Scientist: One leucine on the target, an anti-sigma factor antagonist from Synechococcus sp. PCC 7502, touches both helices of our 65-residue minibinder.

The target sequence is: MITKCLELLQLSKKVVIFKPNGRLDAESYAQIRTEAMAIANTNPDILVVDLENIAFVDSRGLGLLITLLKLMRSREGQLVLCSVRQEVQALLELTNTDRLFEISEHYPSNLN

The starting binder is: NPNDEFDYELAEIFVEMPKKVEKLMDRLEKIKSDEDDKPERRRLMRAIDILFDLIFFLFEELQEN

Folding the sequences together gives this model.
């Protein structure tokens, strides 16, 4: 009985994946922000940002990721970055902003 | 408090950013300007530019309280 109750609690976590395409920069900022905020407003427990298709990030794109992280933290949720390309990972490390983010090689296990 | 804890995390990174810029500028000065070093030089220059923009962004973000 208790084991089944714990399983139901784990299955109740809402995980949503946001997978932007192209660039995460000043040019795409407004569109990507609109899409990301719409997803965040569904109140997921975990918002996964899949960066597989993102080869370029500038300060506006990084600022958006920080804004999303703050929003998720304020709702006691999580932001996870996954599929981060080597060039983007190097940028996060050079700017020390990798310290802010949870970066995973894999999607969280509680996907629905 | 989640917002207070996150603002402390931002503040820690923010106060370290000027020193990080200095370190990256020192690395950039030591790189020879031949073809083998061009990608690393561009990467460092780009990171420095982004850090300047982030200093401004985080300063405004931390002032909202």
């Amino acid at each position: 009985m208790i084991t089944k109750c714990l399983e139901l609690l784990q299955l109740s976590k809402k995980v949503v994946i946001f997978k932007p395409n192209g660039r995460l920069d000043a040019e795409s900022y407004a569109q990507i922000r609109t899409e990301a905020m719409a997803i965040a407003n569904t109140n997921p427990d975990i918002l996964v940002v899949d960066l597989e298709n993102i080869a370029f990030v500038d300060s506006r794109g990084l600022g958006l990721l920080i804004t999303l992280l703050k929003l998720m933290r304020s709702r006691e949720g999580q932001l996870v970055l996954c599929s981060v390309r080597q060039e983007v990972q190097a940028l996060l490390e050079l700017t020390n902003t990798d310290r802010l983010f949870e970066i995973s090689e894999h999607y969280p296990s509680n996907l629905n | 408090n989640p917002n207070d804890e996150f603002d402390y995390e931002l503040a820690e990174i923010f106060v370290e950013m000027p020193k990080k810029v200095e370190k990256l500028m020192d690395r950039l000065e030591k790189i020879k300007s031949d073809e083998d070093d061009k990608p690393e030089r561009r990467r460092l220059m780009r990171a420095i530019d982004i850090l300047f923009d982030l200093i401004f962004f985080l300063f405004e973000e931390l002032q909202e309280n």

Colleague: That is the target's Leu94, in a mostly helical site where nonpolar side chains lie beside the charged Lys70, Arg73 and Arg99. All the structures and effects here are computed predictions, not measurements.

Scientist: The first trial changes the binder's isoleucine 13 to alanine and arginine 27 to leucine. Is binding preserved, improved or reduced?

Colleague: Reduced, the predictions say. In the first helix, Ile13 rests against the target's Arg99 and Leu100, whereas alanine only grazes Leu100. The binder's Glu16 also loses its salt bridge to Arg99. Position 27 hardly participates, so lost packing is the likelier cause.

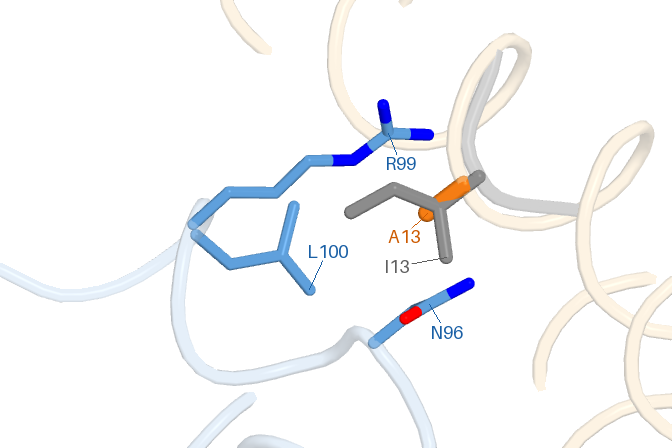
Isoleucine 13 to alanine near Asn96, Arg99 and Leu100, with the old side chain gray, the new one orange and target residues blue. In every panel, a dashed line is a polar contact in that particular model; the description keeps to bonds found in a majority of the models.

Scientist: Would you keep or drop lysine 20 to asparagine, arginine 43 to glutamine, arginine 46 to histidine and leucine 51 to isoleucine?

Colleague: Either way; predicted binding hardly shifts. Asn20 and Gln43 hydrogen-bond to the target backbone at Leu94 and Glu87, respectively. His46 preserves arginine's contacts with the target's Phe56 and Val57, and Ile51 still meets its Thr95. The new bonds bring no net gain, so the starting design remains the current lead.

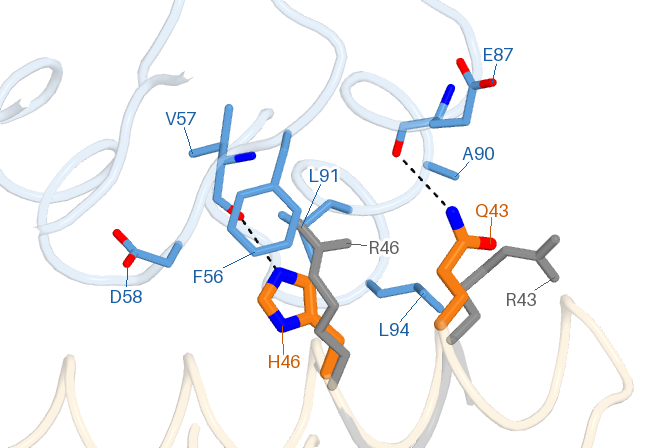
Arginine 46 to histidine and arginine 43 to glutamine, with target Phe56, Val57, Glu87 and Leu94.

Scientist: Do leucine 24 to asparagine and isoleucine 50 to threonine give better affinity?

Colleague: Yes, better predicted affinity. Leu24 simply leans on the target's Leu94, while asparagine's amide hydrogen-bonds to that residue's backbone. In the second helix, Thr50 gives up the target's Asp58 but retains Ser59, Leu91 and Thr95. A smaller, polar side chain may suit that partly polar spot, though either mutation could be responsible. Both enter the current lead.

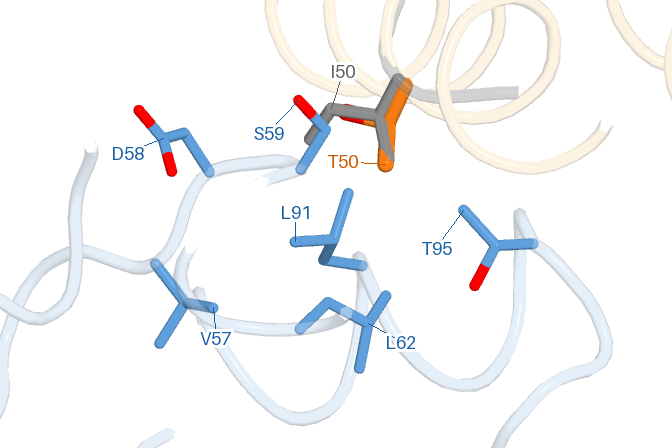
Isoleucine 50 to threonine among target Asp58, Ser59, Leu91 and Thr95.

Scientist: Do phenylalanine 57 to isoleucine and glutamate 64 to methionine damage binding?

Colleague: They don't; modelled binding is stable. Phe57 lies over the target's Gly63 and Ile66, while isoleucine touches Ser59 instead. Position 64 stays off the interface. A new salt bridge from binder Arg42 to target Glu87 may compensate, but neither mutation is carried forward.

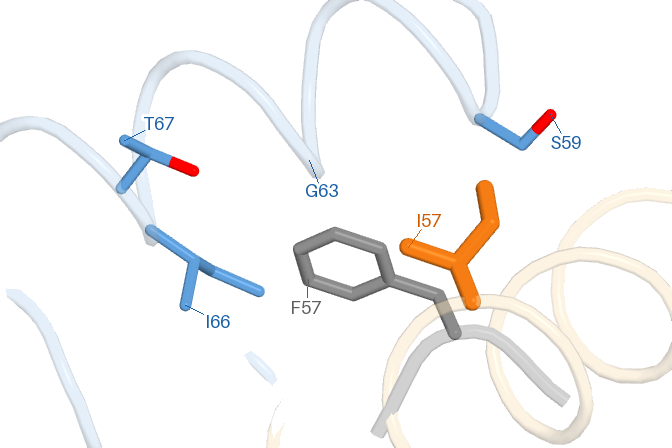
Phenylalanine 57 to isoleucine beside target Ser59, Gly63 and Ile66.

Scientist: Any benefit from methionine 17 to phenylalanine, arginine 43 to tyrosine, arginine 46 to lysine and alanine 47 to glycine?

Colleague: None. They are a large predicted liability, leaving no reliable binding arrangement. In the current lead, Arg43 pairs with the target's Glu87, Arg46 touches its Phe56 and Ala47 its Leu94; Met17 only brushes the surface. Tyrosine removes a charge and glycine tends to loosen helices, but the cause is unresolved.

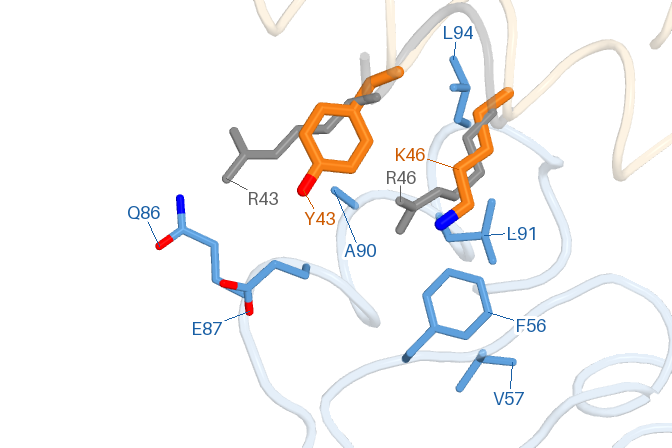
Arginine 43 to tyrosine and arginine 46 to lysine, with target Phe56, Glu87 and Leu94.

Scientist: How would you characterise glutamate 9 to aspartate, methionine 17 to isoleucine, arginine 43 to tyrosine and arginine 46 to valine?

Colleague: Unfavourable: predicted binding suffers. The shorter Asp9 loses the salt bridge to the target's Arg73. Tyr43 lies against target Glu87 and Ala90 but cannot pair charges, Val46 leaves target Phe56, and Ile17 makes no lasting contact. Losing long, charged side chains plausibly explains the decline.

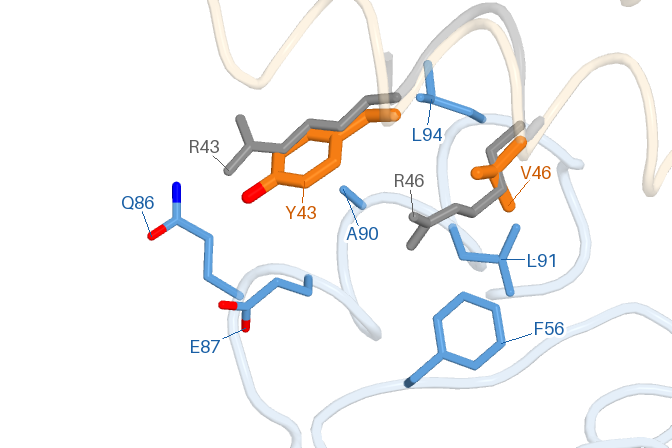
Arginine 43 to tyrosine and arginine 46 to valine near target Phe56, Glu87 and Ala90.

Scientist: What happens to binding with glutamate 9 to alanine, glutamate 12 to lysine, lysine 20 to arginine and leucine 51 to phenylalanine?

Colleague: It is greatly reduced in the model. Ala9 cannot pair with the target's Arg73, and Lys12 brings positive charge close to its Arg99. Arg20 moves from target Leu94 to Asn96, while Phe51 stays on Thr95. Repulsion probably contributes, despite new salt bridges elsewhere.

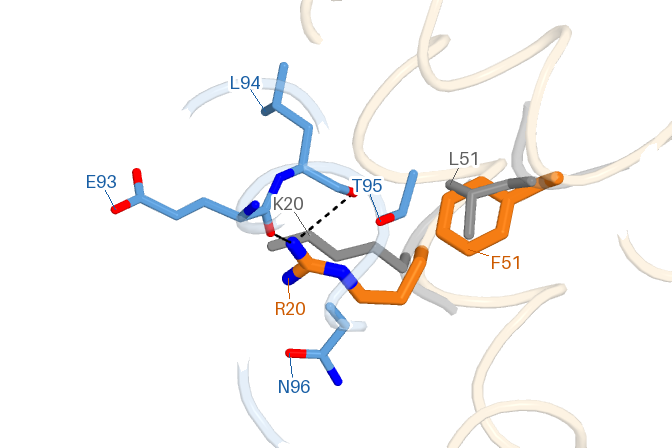
Lysine 20 to arginine and leucine 51 to phenylalanine, with target Leu94, Thr95 and Asn96.

Scientist: Keep or drop aspartate 7 to asparagine with alanine 47 to glutamine?

Colleague: Drop them; predicted binding suffers badly. Asn7 forfeits the salt bridge to the target's Lys70. Gln47 still touches target Leu94, but the binder's Asn24 loses its backbone hydrogen bond and its Arg43 loses the bridge to Glu87. That suggests the longer side chain disturbs the fit around it.

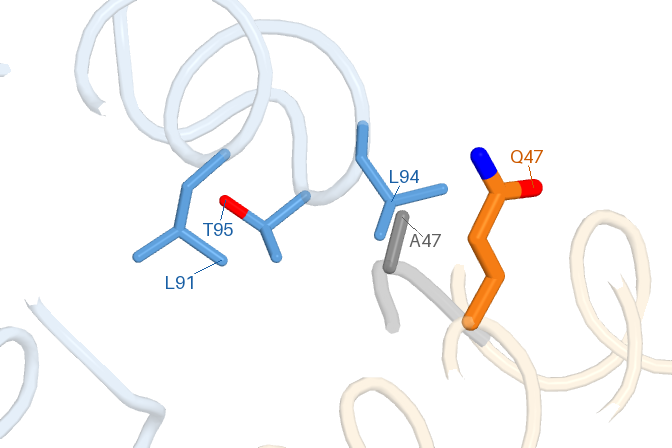
Alanine 47 to glutamine near target Leu91, Leu94 and Thr95.

Scientist: Is affinity better with glutamate 12 to lysine, glutamate 16 to glutamine, arginine 43 to valine and glutamate 61 to aspartate?

Colleague: No, predicted affinity is far poorer. Gln16 retains a hydrogen bond to the target's Asn96 but loses the salt bridge to Arg99, and Lys12 finds no partner. Val43 offers only packing at target Glu87, although binder Arg46 takes over that bridge. Asp61 still pairs with target Lys70. Removing the acids near Arg99 may be costly.

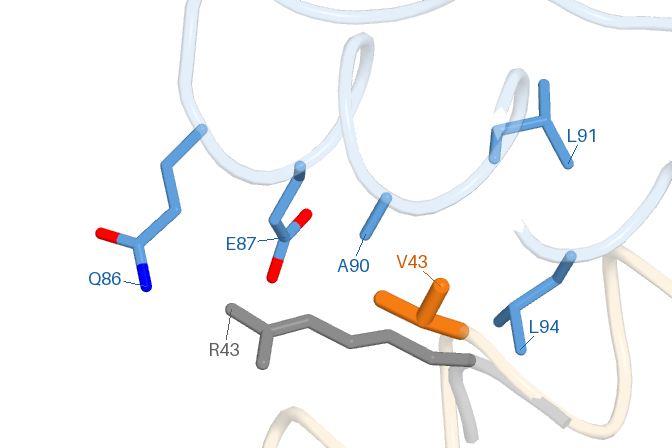
Arginine 43 to valine beside target Glu87, Ala90 and Leu94.

Scientist: Is binding damaged by phenylalanine 6 to isoleucine, aspartate 7 to asparagine, lysine 20 to tryptophan and glutamate 61 to isoleucine?

Colleague: It isn't; predicted binding improves. Ile6 keeps phenylalanine's contacts with the target's Leu69, Lys70 and Arg73. The salt bridges to Lys70 give way to a hydrogen bond from Asn7 and packing from Ile61, which suits lysine's hydrocarbon stem. Trp20's broad ring covers target Asn96 as well as Leu94, and binder Glu12 now pairs with Arg99.

No mutation can be credited alone, but all four join the current lead. Asn7's presence here also points toward Gln47 as the earlier problem.

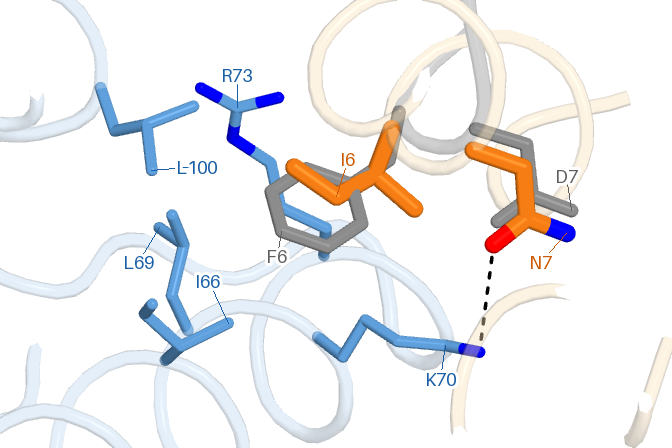
Phenylalanine 6 to isoleucine and aspartate 7 to asparagine, with target Leu69, Lys70 and Arg73.

Scientist: Is anything gained from asparagine 3 to serine, glutamate 12 to isoleucine, leucine 44 to isoleucine and leucine 51 to histidine?

Colleague: Nothing; they are a major predicted liability. Position 3 stays marginal, but Ile12 cannot bridge to the target's Arg99. Ile44 scarcely reaches target Leu94, and binder Trp20 slips off it too. His51 still meets target Thr95, though its polar ring may fit less well than leucine.

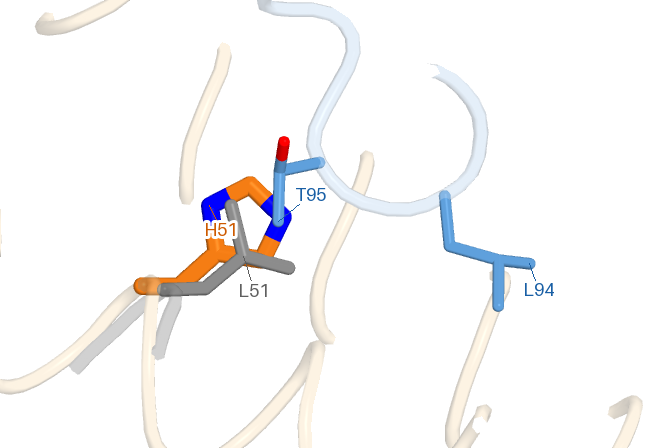
Leucine 51 to histidine beside target Leu94 and Thr95.

Scientist: Characterise the effect of asparagine 3 to aspartate, leucine 10 to aspartate, threonine 50 to isoleucine and glutamate 61's replacement, isoleucine, to tyrosine.

Colleague: Strongly unfavourable: the prediction yields no trustworthy complex. Leu10 normally nestles against the target's Ile66 and Leu100, where burying a charge should be expensive. That makes Asp10 my main suspect, since the starting design accommodates Ile50, although Asp3 and Tyr61 could contribute near target Lys70.

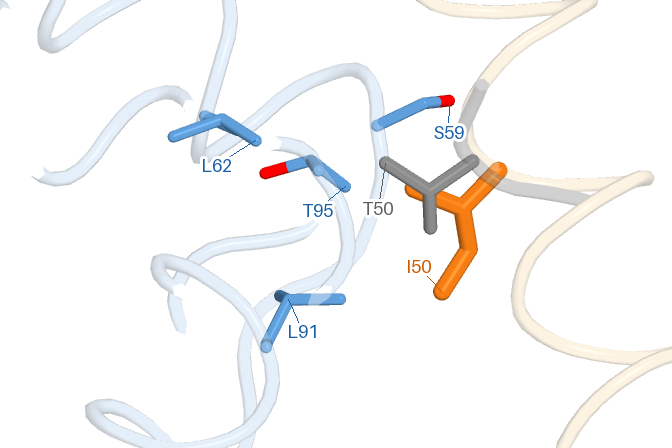
Threonine 50 to isoleucine among target Ser59, Leu62, Leu91 and Thr95.

Scientist: Is binding preserved, improved or reduced by asparagine 24 to tyrosine, arginine 46 to tyrosine, alanine 47 to tryptophan and phenylalanine 57 to methionine?

Colleague: Sharply reduced, as modelled. Tyr24 trades the backbone hydrogen bond at the target's Leu94 for packing. Trp47 also touches Leu94, while binder Trp20 loses it, which suggests crowding. Tyr46 lets go of target Phe56 and Val57, and Met57 shifts from Ile66 toward Ser59 and Arg60.

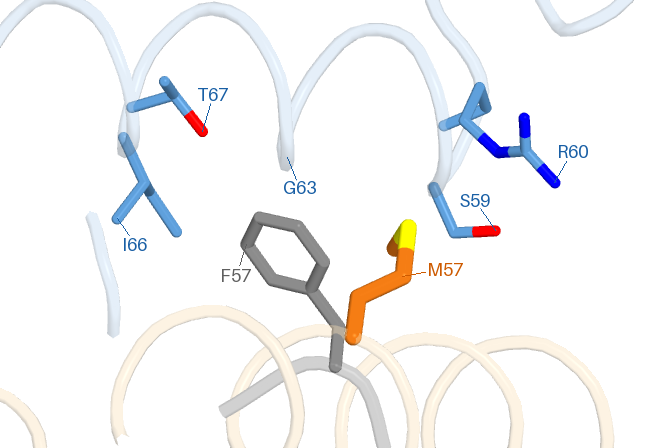
Phenylalanine 57 to methionine near target Ser59, Arg60, Gly63 and Ile66.

Scientist: Would you keep alanine 47 to leucine with phenylalanine 57 to tyrosine?

Colleague: Drop them; predicted binding suffers severely, with no dependable placement on the target. Leucine adds bulk where alanine already reaches the target's Leu94. Tyrosine adds a hydroxyl to the ring over its Gly63 and Ile66. Either could obstruct a close fit.

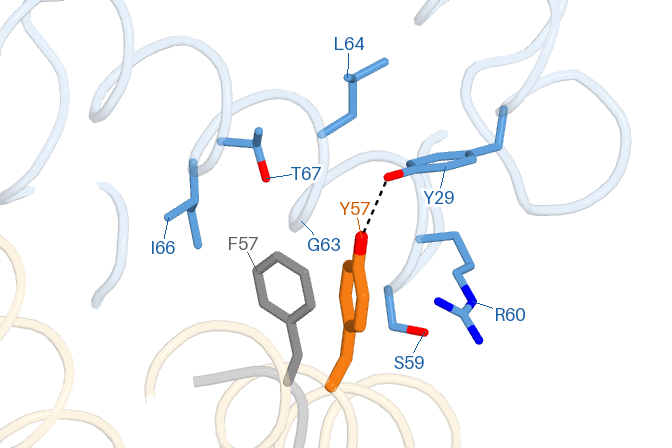
Phenylalanine 57 to tyrosine, with target Tyr29, Gly63, Ile66 and Thr67.

Scientist: Do leucine 44 to tyrosine and aspartate 53 to leucine beat the current lead's affinity?

Colleague: No, expected affinity is much poorer. Tyr44 maintains contact with the target's Leu94, but Leu53 cannot reproduce aspartate's hydrogen bond to its Ser59. Nearby, binder Leu54 loses target Leu62 and Phe57 slides off Gly63. The hydrogen bond may help align the second helix.

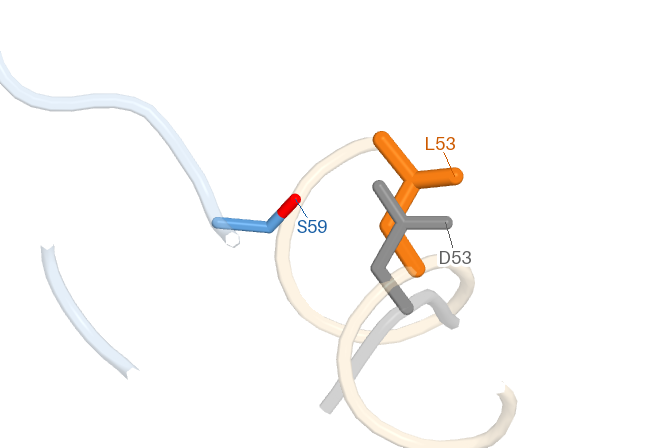
Aspartate 53 to leucine beside target Ser59.

Scientist: Assess whether tryptophan 20 to valine, asparagine 24 to leucine, arginine 43 to lysine and leucine 54 to alanine damage binding.

Colleague: They do; predicted binding suffers heavily, and no convincing complex emerges. Val20 and Ala54 shrink the side chains covering the target's Leu94 and Leu62, respectively, and Leu24 cannot make asparagine's hydrogen bond. Lys43 at least keeps its charge. The losses may add up, but cannot be separated.

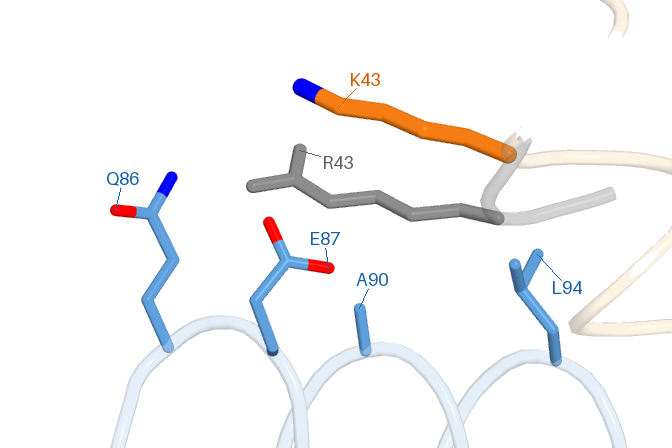
Arginine 43 to lysine, overlaid on the current lead's pose, near target Glu87 and Ala90.

Scientist: Any binding benefit from glutamate 12 to aspartate and alanine 47 to isoleucine?

Colleague: None; they are a serious predicted liability, again without a credible bound position. Asp12 has less reach toward the target's Arg99, and Ile47 puts a branched side chain against its Leu94. Every replacement of Ala47 so far accompanies a large decline, suggesting a narrow size tolerance, though none appears alone.

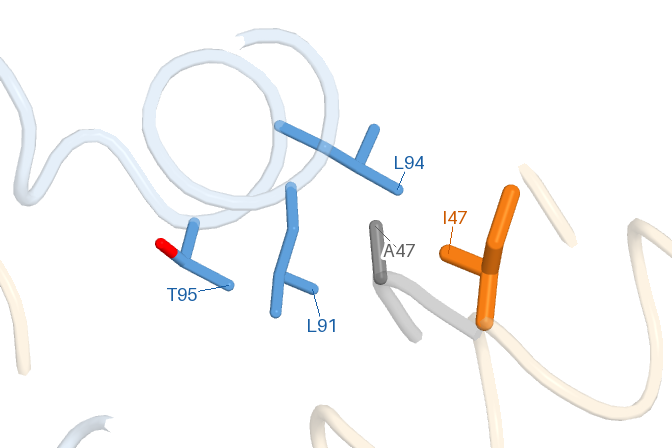
Alanine 47 to isoleucine near target Leu91, Leu94 and Thr95.

Scientist: What is the effect of leucine 51 to isoleucine, leucine 54 to valine, phenylalanine 57 to leucine and isoleucine 61 to valine?

Colleague: Very unfavourable: computed binding falls steeply. Ile51 and Val54 keep the target's Thr95 and Leu62, but Leu57 leaves its Ile66 and Val61 only skims its Lys70. In the other helix, binder Glu9, Leu10 and Ile13 lose target Arg73, Leu100 and Arg99, respectively. Shrinking several neighbouring side chains may shift the whole binder.

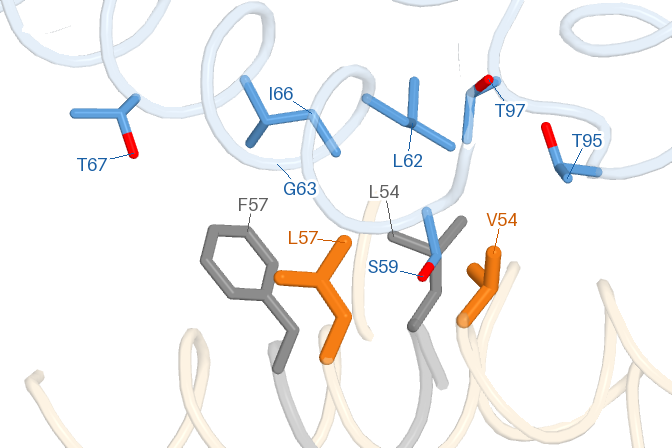
Leucine 54 to valine and phenylalanine 57 to leucine, with target Leu62, Gly63, Ile66 and Thr95.

Scientist: How does binding fare with tryptophan 20 to histidine and leucine 44 to tryptophan?

Colleague: It is greatly reduced in the prediction. His20 keeps tryptophan's partners and hydrogen-bonds to the backbone of the target's Leu94, but binder Asn24 loses its own bond there. Trp44, despite its size, hardly reaches Leu94. Binder Glu9 also loses target Arg73, and Glu16 its bond to Asn96, so the disturbance seems to spread.

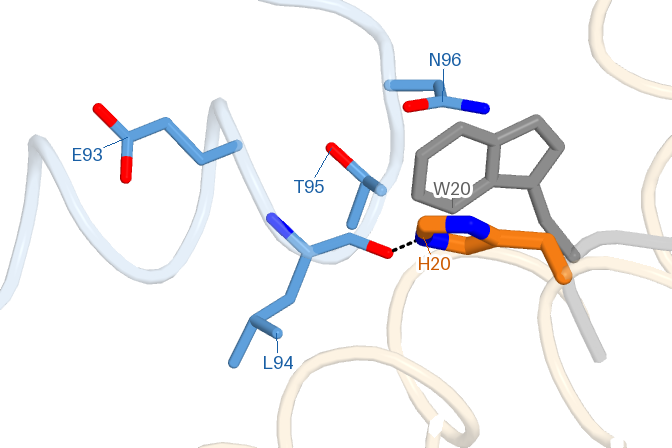
Tryptophan 20 to histidine beside target Leu94, Thr95 and Asn96.

Scientist: Which design is best overall?

Colleague: The one from the tenth trial, carrying Ile6, Asn7, Trp20, Asn24, Thr50 and Ile61. It is predicted to bind far better than the starting design, with a confidently modelled interface.

Its sequence is: NPNDEINYELAEIFVEMPKWVEKNMDRLEKIKSDEDDKPERRRLMRAIDTLFDLIFFLFEILQEN

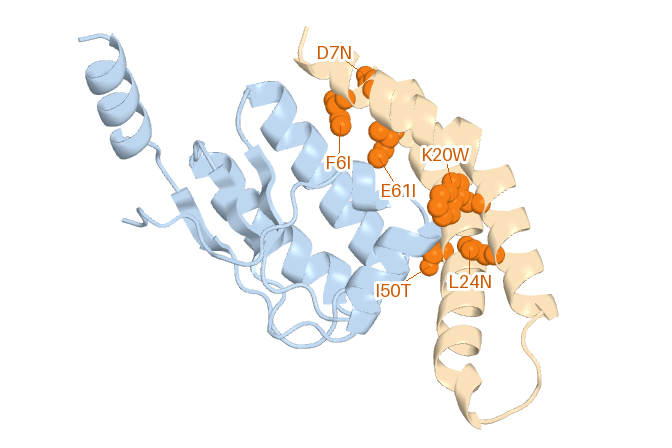
The final complex, with the target pale blue, the binder pale orange and side chains that differ from the start as orange spheres.

Scientist: What does this target want from a binder?

Colleague: The predictions favour a close fit around the target's Leu94: a small alanine at binder position 47, leucine at 44, a broad ring at 20 and an amide at 24 to bond with the backbone. They also favour nonpolar side chains at binder positions 6, 10, 13, 51, 54, 57 and 61, covering the target surface around Leu62, Ile66, Lys70, Thr95 and Leu100.

Among polar contacts, the preferred design has glutamates at 9, 12 and 16 facing the target's Arg73 and Arg99, Asn7 at its Lys70, and Asp53 and Thr50 at its Ser59. Binder Arg43 and Arg46 reach target Glu87 and Phe56, though glutamine and histidine appear tolerable there.

Because the mutations come in groups, the warnings are inferences. The predictions argue against resizing Ala47, putting charge at position 10 or lysine near the target's Arg99, losing the hydrogen bond to its Ser59, and trimming several packing side chains at once.